Q: Which residue stands out at this site on peptide deformylase?

A: A cysteine in a target loop, which in this enzyme family helps hold the catalytic metal.

Q: The target, a Planctomycetota protein, has this sequence: MPVDPSTLAVVTYPAPILRTRSTPVEGITDEVRAVALRMIELMFASDGIGLAANQVGLPWRLFVAHVPASDDPDDPRSPESDTPTATGAPTVYINPVLSDPERDLTPMEEGCLSLPEIHGEVRRPSQITITALDLQGRRFTQRGAGLLARCWQHEVDHLEGVLILDRMTPASRLRNRARVRDLEDGAQGRPS

The starting binder is this nanobody, numbered sequentially along its chain: QVQLQESGGGLVQAGGSLKLSCTASGLLSSFYAVGWFRQIARKKREFVASILRRSGSTNYLDSVKGRFIISRDDAKNTLYLQMNSLKPEDTAVYYCAAGSNNWGPRNSAFYQYWGQGTQVTVSS

This is the structural model for those sequences.
């Protein structure tokens, strides 16, 4: 049964799909293209920089991202270096694979559209390589750094059923404990 | 397109207090987070405090926790920063900021709208 893109919406933790390992997209059909374009719309509507198919209820190995460039000297980002830190346009990643992570981990606060009002410090490699298919089925490989590399790792985690709840530091887990419990209790209909 | 305007800065002696205000051309309650950052000359902007839309949860820079209080008055569409027990190291330009992105309320990169800044100077 084909997916109707207009019915897609961001799902919230603890929805089971967020803990489901995605399966590869076997063909890049009109359905896949329409879903990807809808996911870009939802990402922008939420002011997000990335969105994985799990977050819209689909077990597909697909995510979208747009990490805007910045001339801010406190946070410069560019799509046009050998190791970009931004995207030039919204980008679709089908069947993505990460490789060659930099050994040093850099901390940064992350949030998630599926974890409302939960933020935590996550340590990740500052550079990494992604290989994926685009919407035309063409394979591409790109090394990235900074916020772009972090975004790729965050979104690929979603495709593995991994959330920042699993990655954040112990201090961040403690800080968020009550909010996580509230989300879990709300889904079970338990009185607060 | 959303314009933010800070006020309330000035000169104060160490141990004193100031209250900063921030008004906006659009509803502050419509943003995921609103907050205050500060900039000491030739340094990156430093997170000071934020407040989240839904829960009203607050976040503070460790060095100001217990001395600074962020609050929001939705009826007046105004964000406040009450700064108590001020120290010379609190001297900076203070900026009001608003953002719709839920990735990092402590990270300046995720705030889309900024005010012009107001100078706070704490004399020893």

What kind of evidence compares its variants?

A: All structures and binding outcomes here come from computation, not measurement.

Q: What does Phe110Ser in the binder's CDR3 do?

A: It is predicted to impair binding greatly. Phe110 rests against the target's Leu147, a hydrophobic contact that a small polar serine probably cannot replace. The variant has no reliable modelled placement.

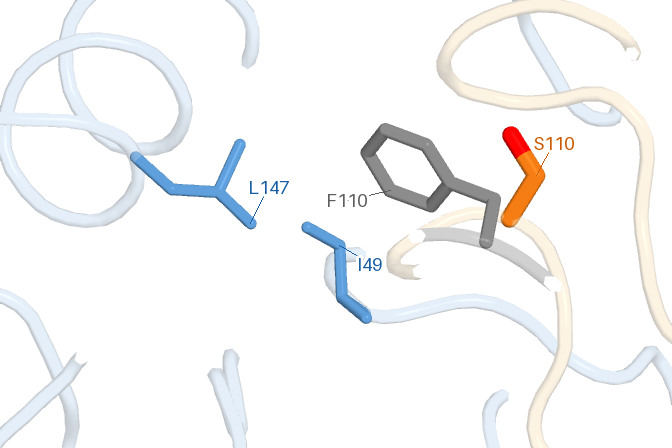
Phe110Ser near Ile49 and Leu147, with the old side chain gray, the new one orange and target residues blue. Here and below, any dashes link polar atoms that lie close in one sampled model; the text counts only contacts that most of the models share.

Q: What about Leu52Tyr in CDR2 with Arg106Tyr in CDR3?

A: The modelled interaction gets stronger. Tyr52 keeps leucine's contact with the target's Glu117 and also reaches His119, hydrogen bonding to it. Tyr106 loses arginine's backbone hydrogen bond to the target's Glu109, but lies against both Glu109 and His119. Aromatic rings may suit the histidine, though neither mutation can be credited alone. This becomes the current lead.

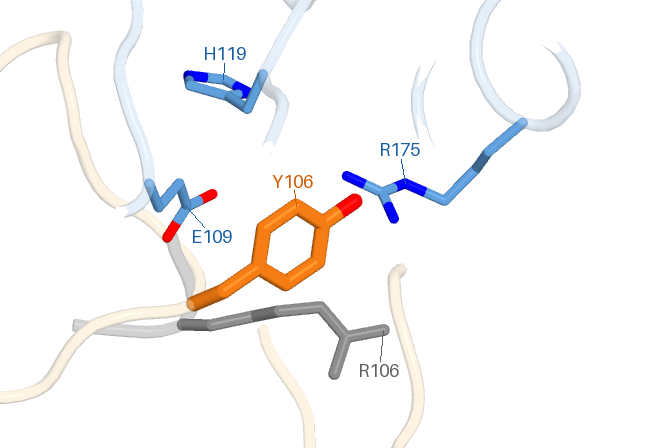
Arg106Tyr with the target's Glu109, His119 and Arg175.

Q: And Tyr52Phe with Ser55Gly, both in CDR2?

A: Predicted binding is much weaker. Phenylalanine still meets the target's Glu117 and His119 but has no hydroxyl to bond with the histidine, while glycine gives up serine's hydrogen bond to Glu117. The binder's Ser57 picks up a bond to that glutamate, apparently too little compensation.

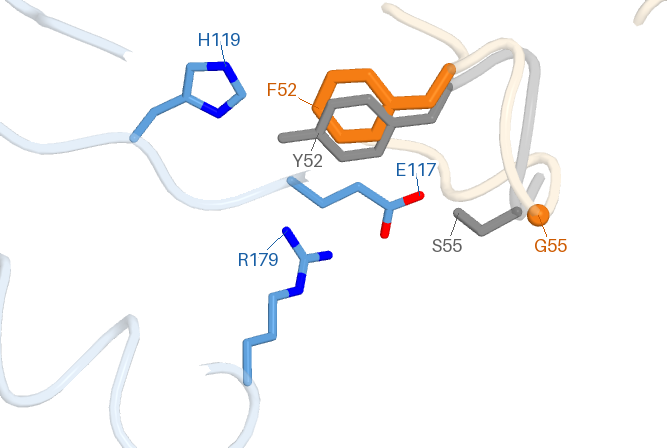
Tyr52Phe and Ser55Gly with the target's Glu117, His119 and Arg179.

Q: How does Tyr52Asn fare with Trp103Tyr in CDR3?

A: The calculation strongly disfavors the pair and cannot place the variant with confidence. Trp103 normally fills a pocket lined by target residues including Ile49, Leu147, Arg150 and His154. Both replacements are smaller, so lost surface contact at either position could be responsible.

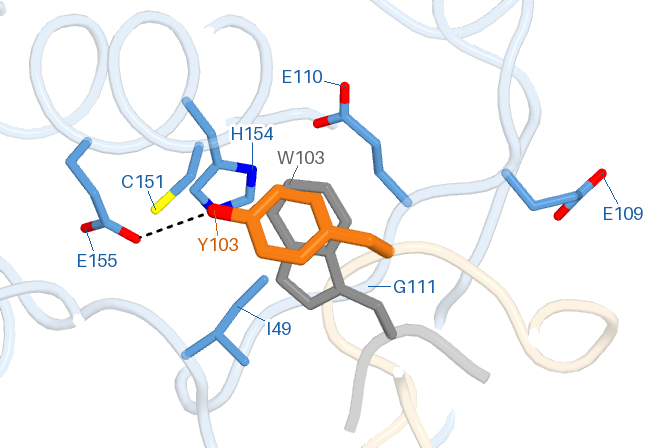
Trp103Tyr with target residues including Ile49, Gly111 and His154.

Q: What happens with Asn101Asp and Asn102Arg in CDR3?

A: The predicted effect is strongly negative. In the current lead, Asn101 touches the target's Ile49, while Asn102 touches Leu113 and bonds through its backbone to Asp47 and His119. Aspartate might be repelled by Asp47, or arginine might be too bulky, but no dependable structure emerges to tell.

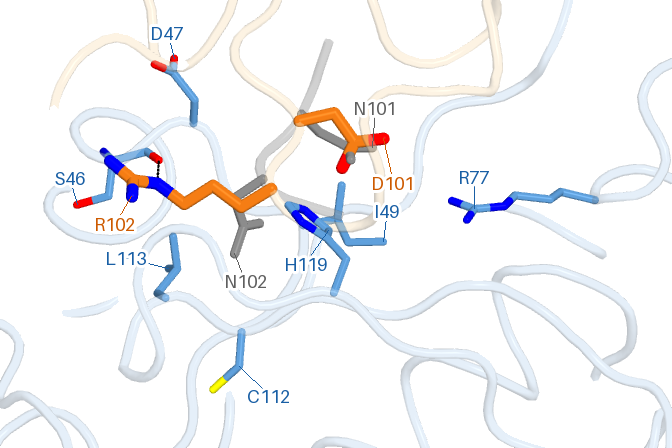
Asn101Asp and Asn102Arg with target residues including Asp47, Ile49 and Leu113.

Q: What does Ser55Gly do by itself?

A: It is predicted to impair binding. The hydrogen bond to the target's Glu117 goes, and although Ser57 again steps in, the binder's Tyr32 loses its bond to His119. The drop is smaller than with Tyr52Phe included, suggesting that the Tyr52 hydroxyl matters too.

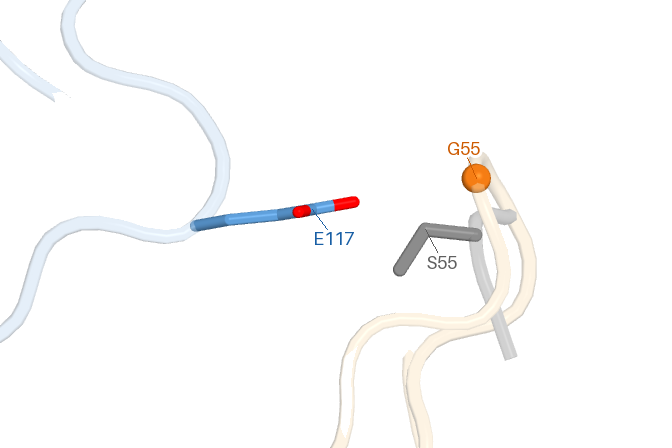
Ser55Gly beside the target's Glu117.

Q: What about Gly104Asp in CDR3?

A: The modelled interaction gets much weaker. Glycine only grazes the target's His119, whereas aspartate puts a negative charge against Glu109. Repulsion is a likely cause. The binder shifts, and its framework Arg45 loses a salt bridge to the target's Asp72.

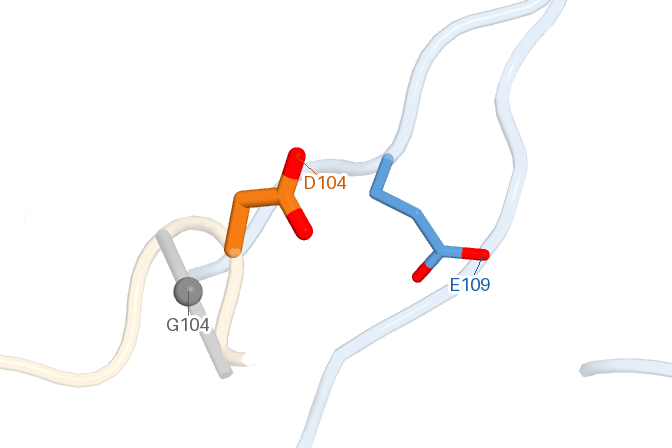
Gly104Asp beside the target's Glu109.

Q: And Ser55Gly combined with Tyr106Ser?

A: Predicted binding falls sharply, further than with Ser55Gly alone. The binding geometry is uncertain, but the extra loss suggests that serine cannot replace the Tyr106 ring against the target's Glu109 and His119.

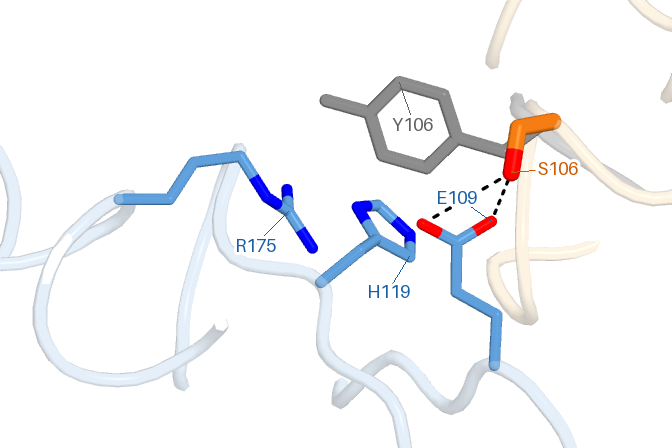
Tyr106Ser with the target's Glu109, His119 and Arg175.

Q: How do Ser100Asn and Trp103Met in CDR3 compare with the current lead?

A: They are heavily disfavored by the calculation, which finds no trustworthy arrangement. Ser100 hardly reaches the target's Asp47, while Trp103 fills the pocket and bonds to the Gly111 backbone. Losing the broad ring is the likelier cause, though the mutations are not separated.

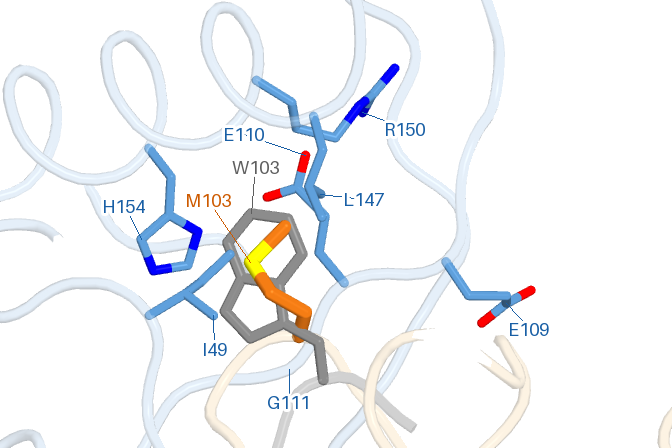
Trp103Met with target residues including Ile49, Leu147 and His154.

Q: What does Pro105Ile in CDR3 do?

A: It is predicted to improve binding. Isoleucine keeps proline's contact with the target's His119 and adds a backbone hydrogen bond to Glu109, plausibly because it has the amide hydrogen that proline lacks. The binder's Trp103 also gains a bond to the Glu109 backbone, giving up one to Gly111. Ile105 joins both tyrosines in the current lead.

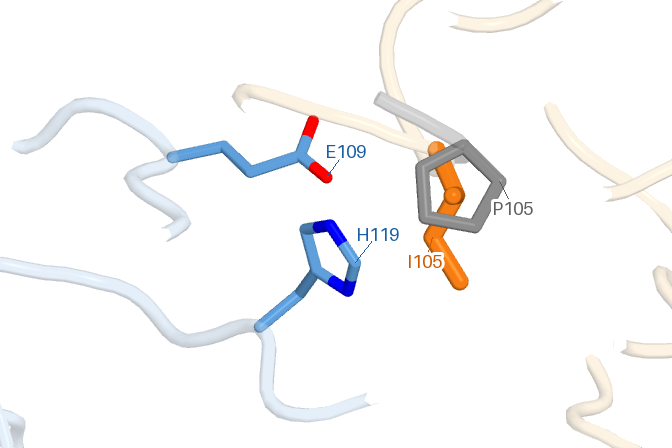
Pro105Ile with the target's Glu109 and His119.

Q: What about Tyr32Lys in CDR1 with Ile105Ser?

A: The predicted effect is negative and large, with no credible docking. Tyr32 lies against the target's Glu117 and His119, and Ile105 also touches His119. Stripping both bulky side chains from that histidine may be the problem.

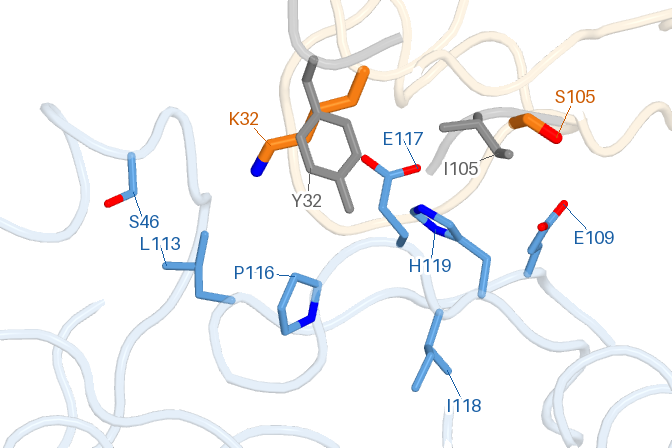
Tyr32Lys and Ile105Ser with target residues including Glu109, Glu117 and His119.

Q: And Tyr52Lys?

A: Predicted binding is far weaker, and the complex cannot be modelled reliably. Tyr52 contacts the target's Glu117, His119 and Arg179. Lysine could in principle pair with the glutamate, but lacks the ring and hydroxyl that seem to suit His119.

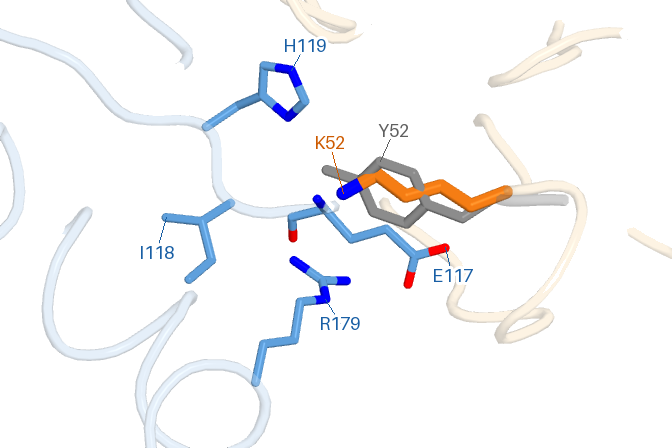
Tyr52Lys laid onto the earlier design's pose, with the target's Glu117, Ile118, His119 and Arg179.

Q: How does Asn101Ile fare with Ile105Asp?

A: The modelled interaction gets weaker. Position 101 moves its contact from the target's Asp47 to Ile49, a reasonable hydrophobic match. Asp105, however, loses the Glu109 backbone bond and the His119 contact, and brings a like charge near Glu109. That echoes Gly104Asp and makes aspartate the likelier culprit.

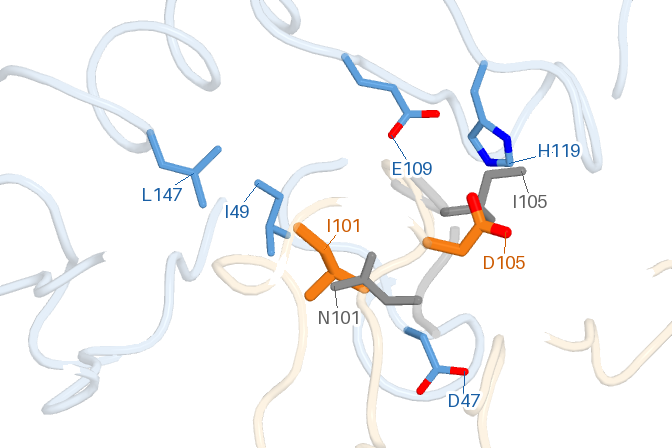
Asn101Ile and Ile105Asp with target residues including Asp47, Ile49 and Glu109.

Q: What happens with Trp103Thr?

A: The calculation disfavors it by a wide margin. Threonine keeps the target's Ile49 and a backbone bond to Gly111, but loses Glu110, Leu147, Arg150, His154 and the bond to Glu109. As a lone mutation, it supports the idea that this pocket needs a large side chain.

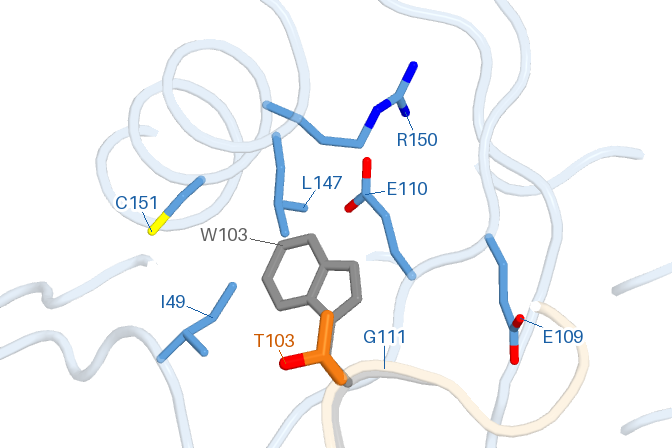
Trp103Thr with target residues including Ile49, Gly111, Leu147 and Arg150.

Q: And Ser57Gly in CDR2?

A: Predicted binding is essentially unchanged. Either residue only brushes the target's Arg179, so there seems little to lose. The current lead keeps serine.

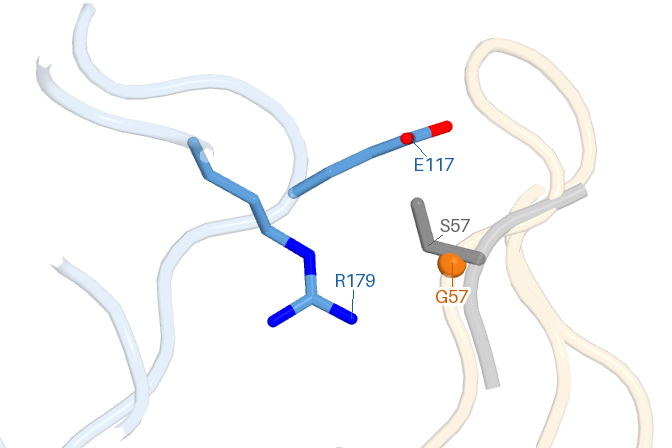
Ser57Gly with the target's Glu117 and Arg179.

Q: What does Asn101Tyr do?

A: The predicted effect is strongly positive. Asparagine touches the target's Asp47, whereas tyrosine lies against Ile49 and Pro68, nonpolar surfaces that should suit a ring. The binder's Arg53 gains a salt bridge to Asp47 and Tyr106 reaches Arg175, although Tyr32 and Arg54 lose their hold on Glu117. The gain may partly reflect this rearrangement, and the mutation is kept.

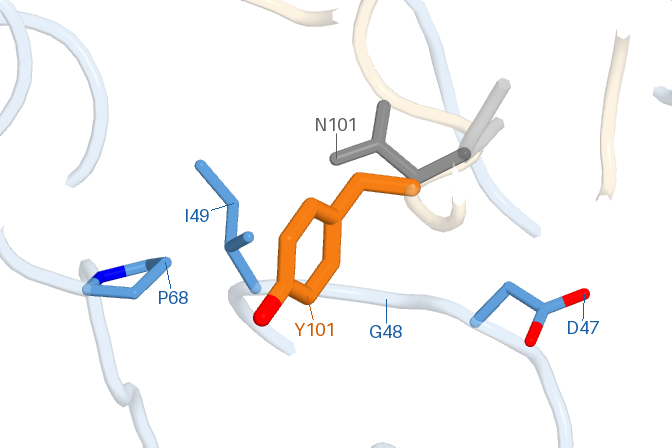
Asn101Tyr with the target's Asp47, Gly48, Ile49 and Pro68.

Q: Which design is best overall?

A: That one, carrying Leu52Tyr, Asn101Tyr, Pro105Ile and Arg106Tyr. Its predicted binding is far stronger than the starting design's, and its interface is modelled with confidence.

Its sequence is: QVQLQESGGGLVQAGGSLKLSCTASGLLSSFYAVGWFRQIARKKREFVASIYRRSGSTNYLDSVKGRFIISRDDAKNTLYLQMNSLKPEDTAVYYCAAGSYNWGIYNSAFYQYWGQGTQVTVSS

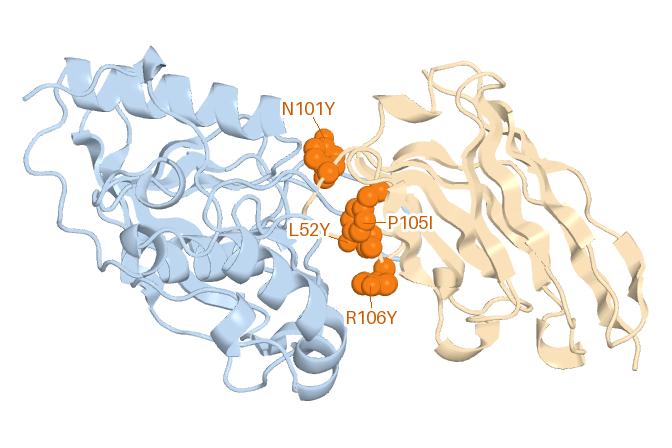
The final complex, with the target pale blue, the binder pale orange and side chains that differ from the start as orange spheres.

Q: What does this target want from a binder?

A: The predictions favor an aromatic CDR3: tryptophan at 103 in the target's pocket, tyrosine at 101 over Ile49 and Pro68, tyrosine at 106 by Glu109 and His119, and phenylalanine at 110 against Leu147. At 105 they favor isoleucine, which touches His119 while its backbone bonds to Glu109.

In CDR2, they favor hydroxyls, with Tyr52 bonding to the target's His119 and Ser55 to Glu117. The binder's Arg45 and Arg53 also pair with target aspartates, though neither is varied. The calculations argue against shrinking the aromatic anchors, putting lysine at 52, or placing acidic side chains near the target's Glu109.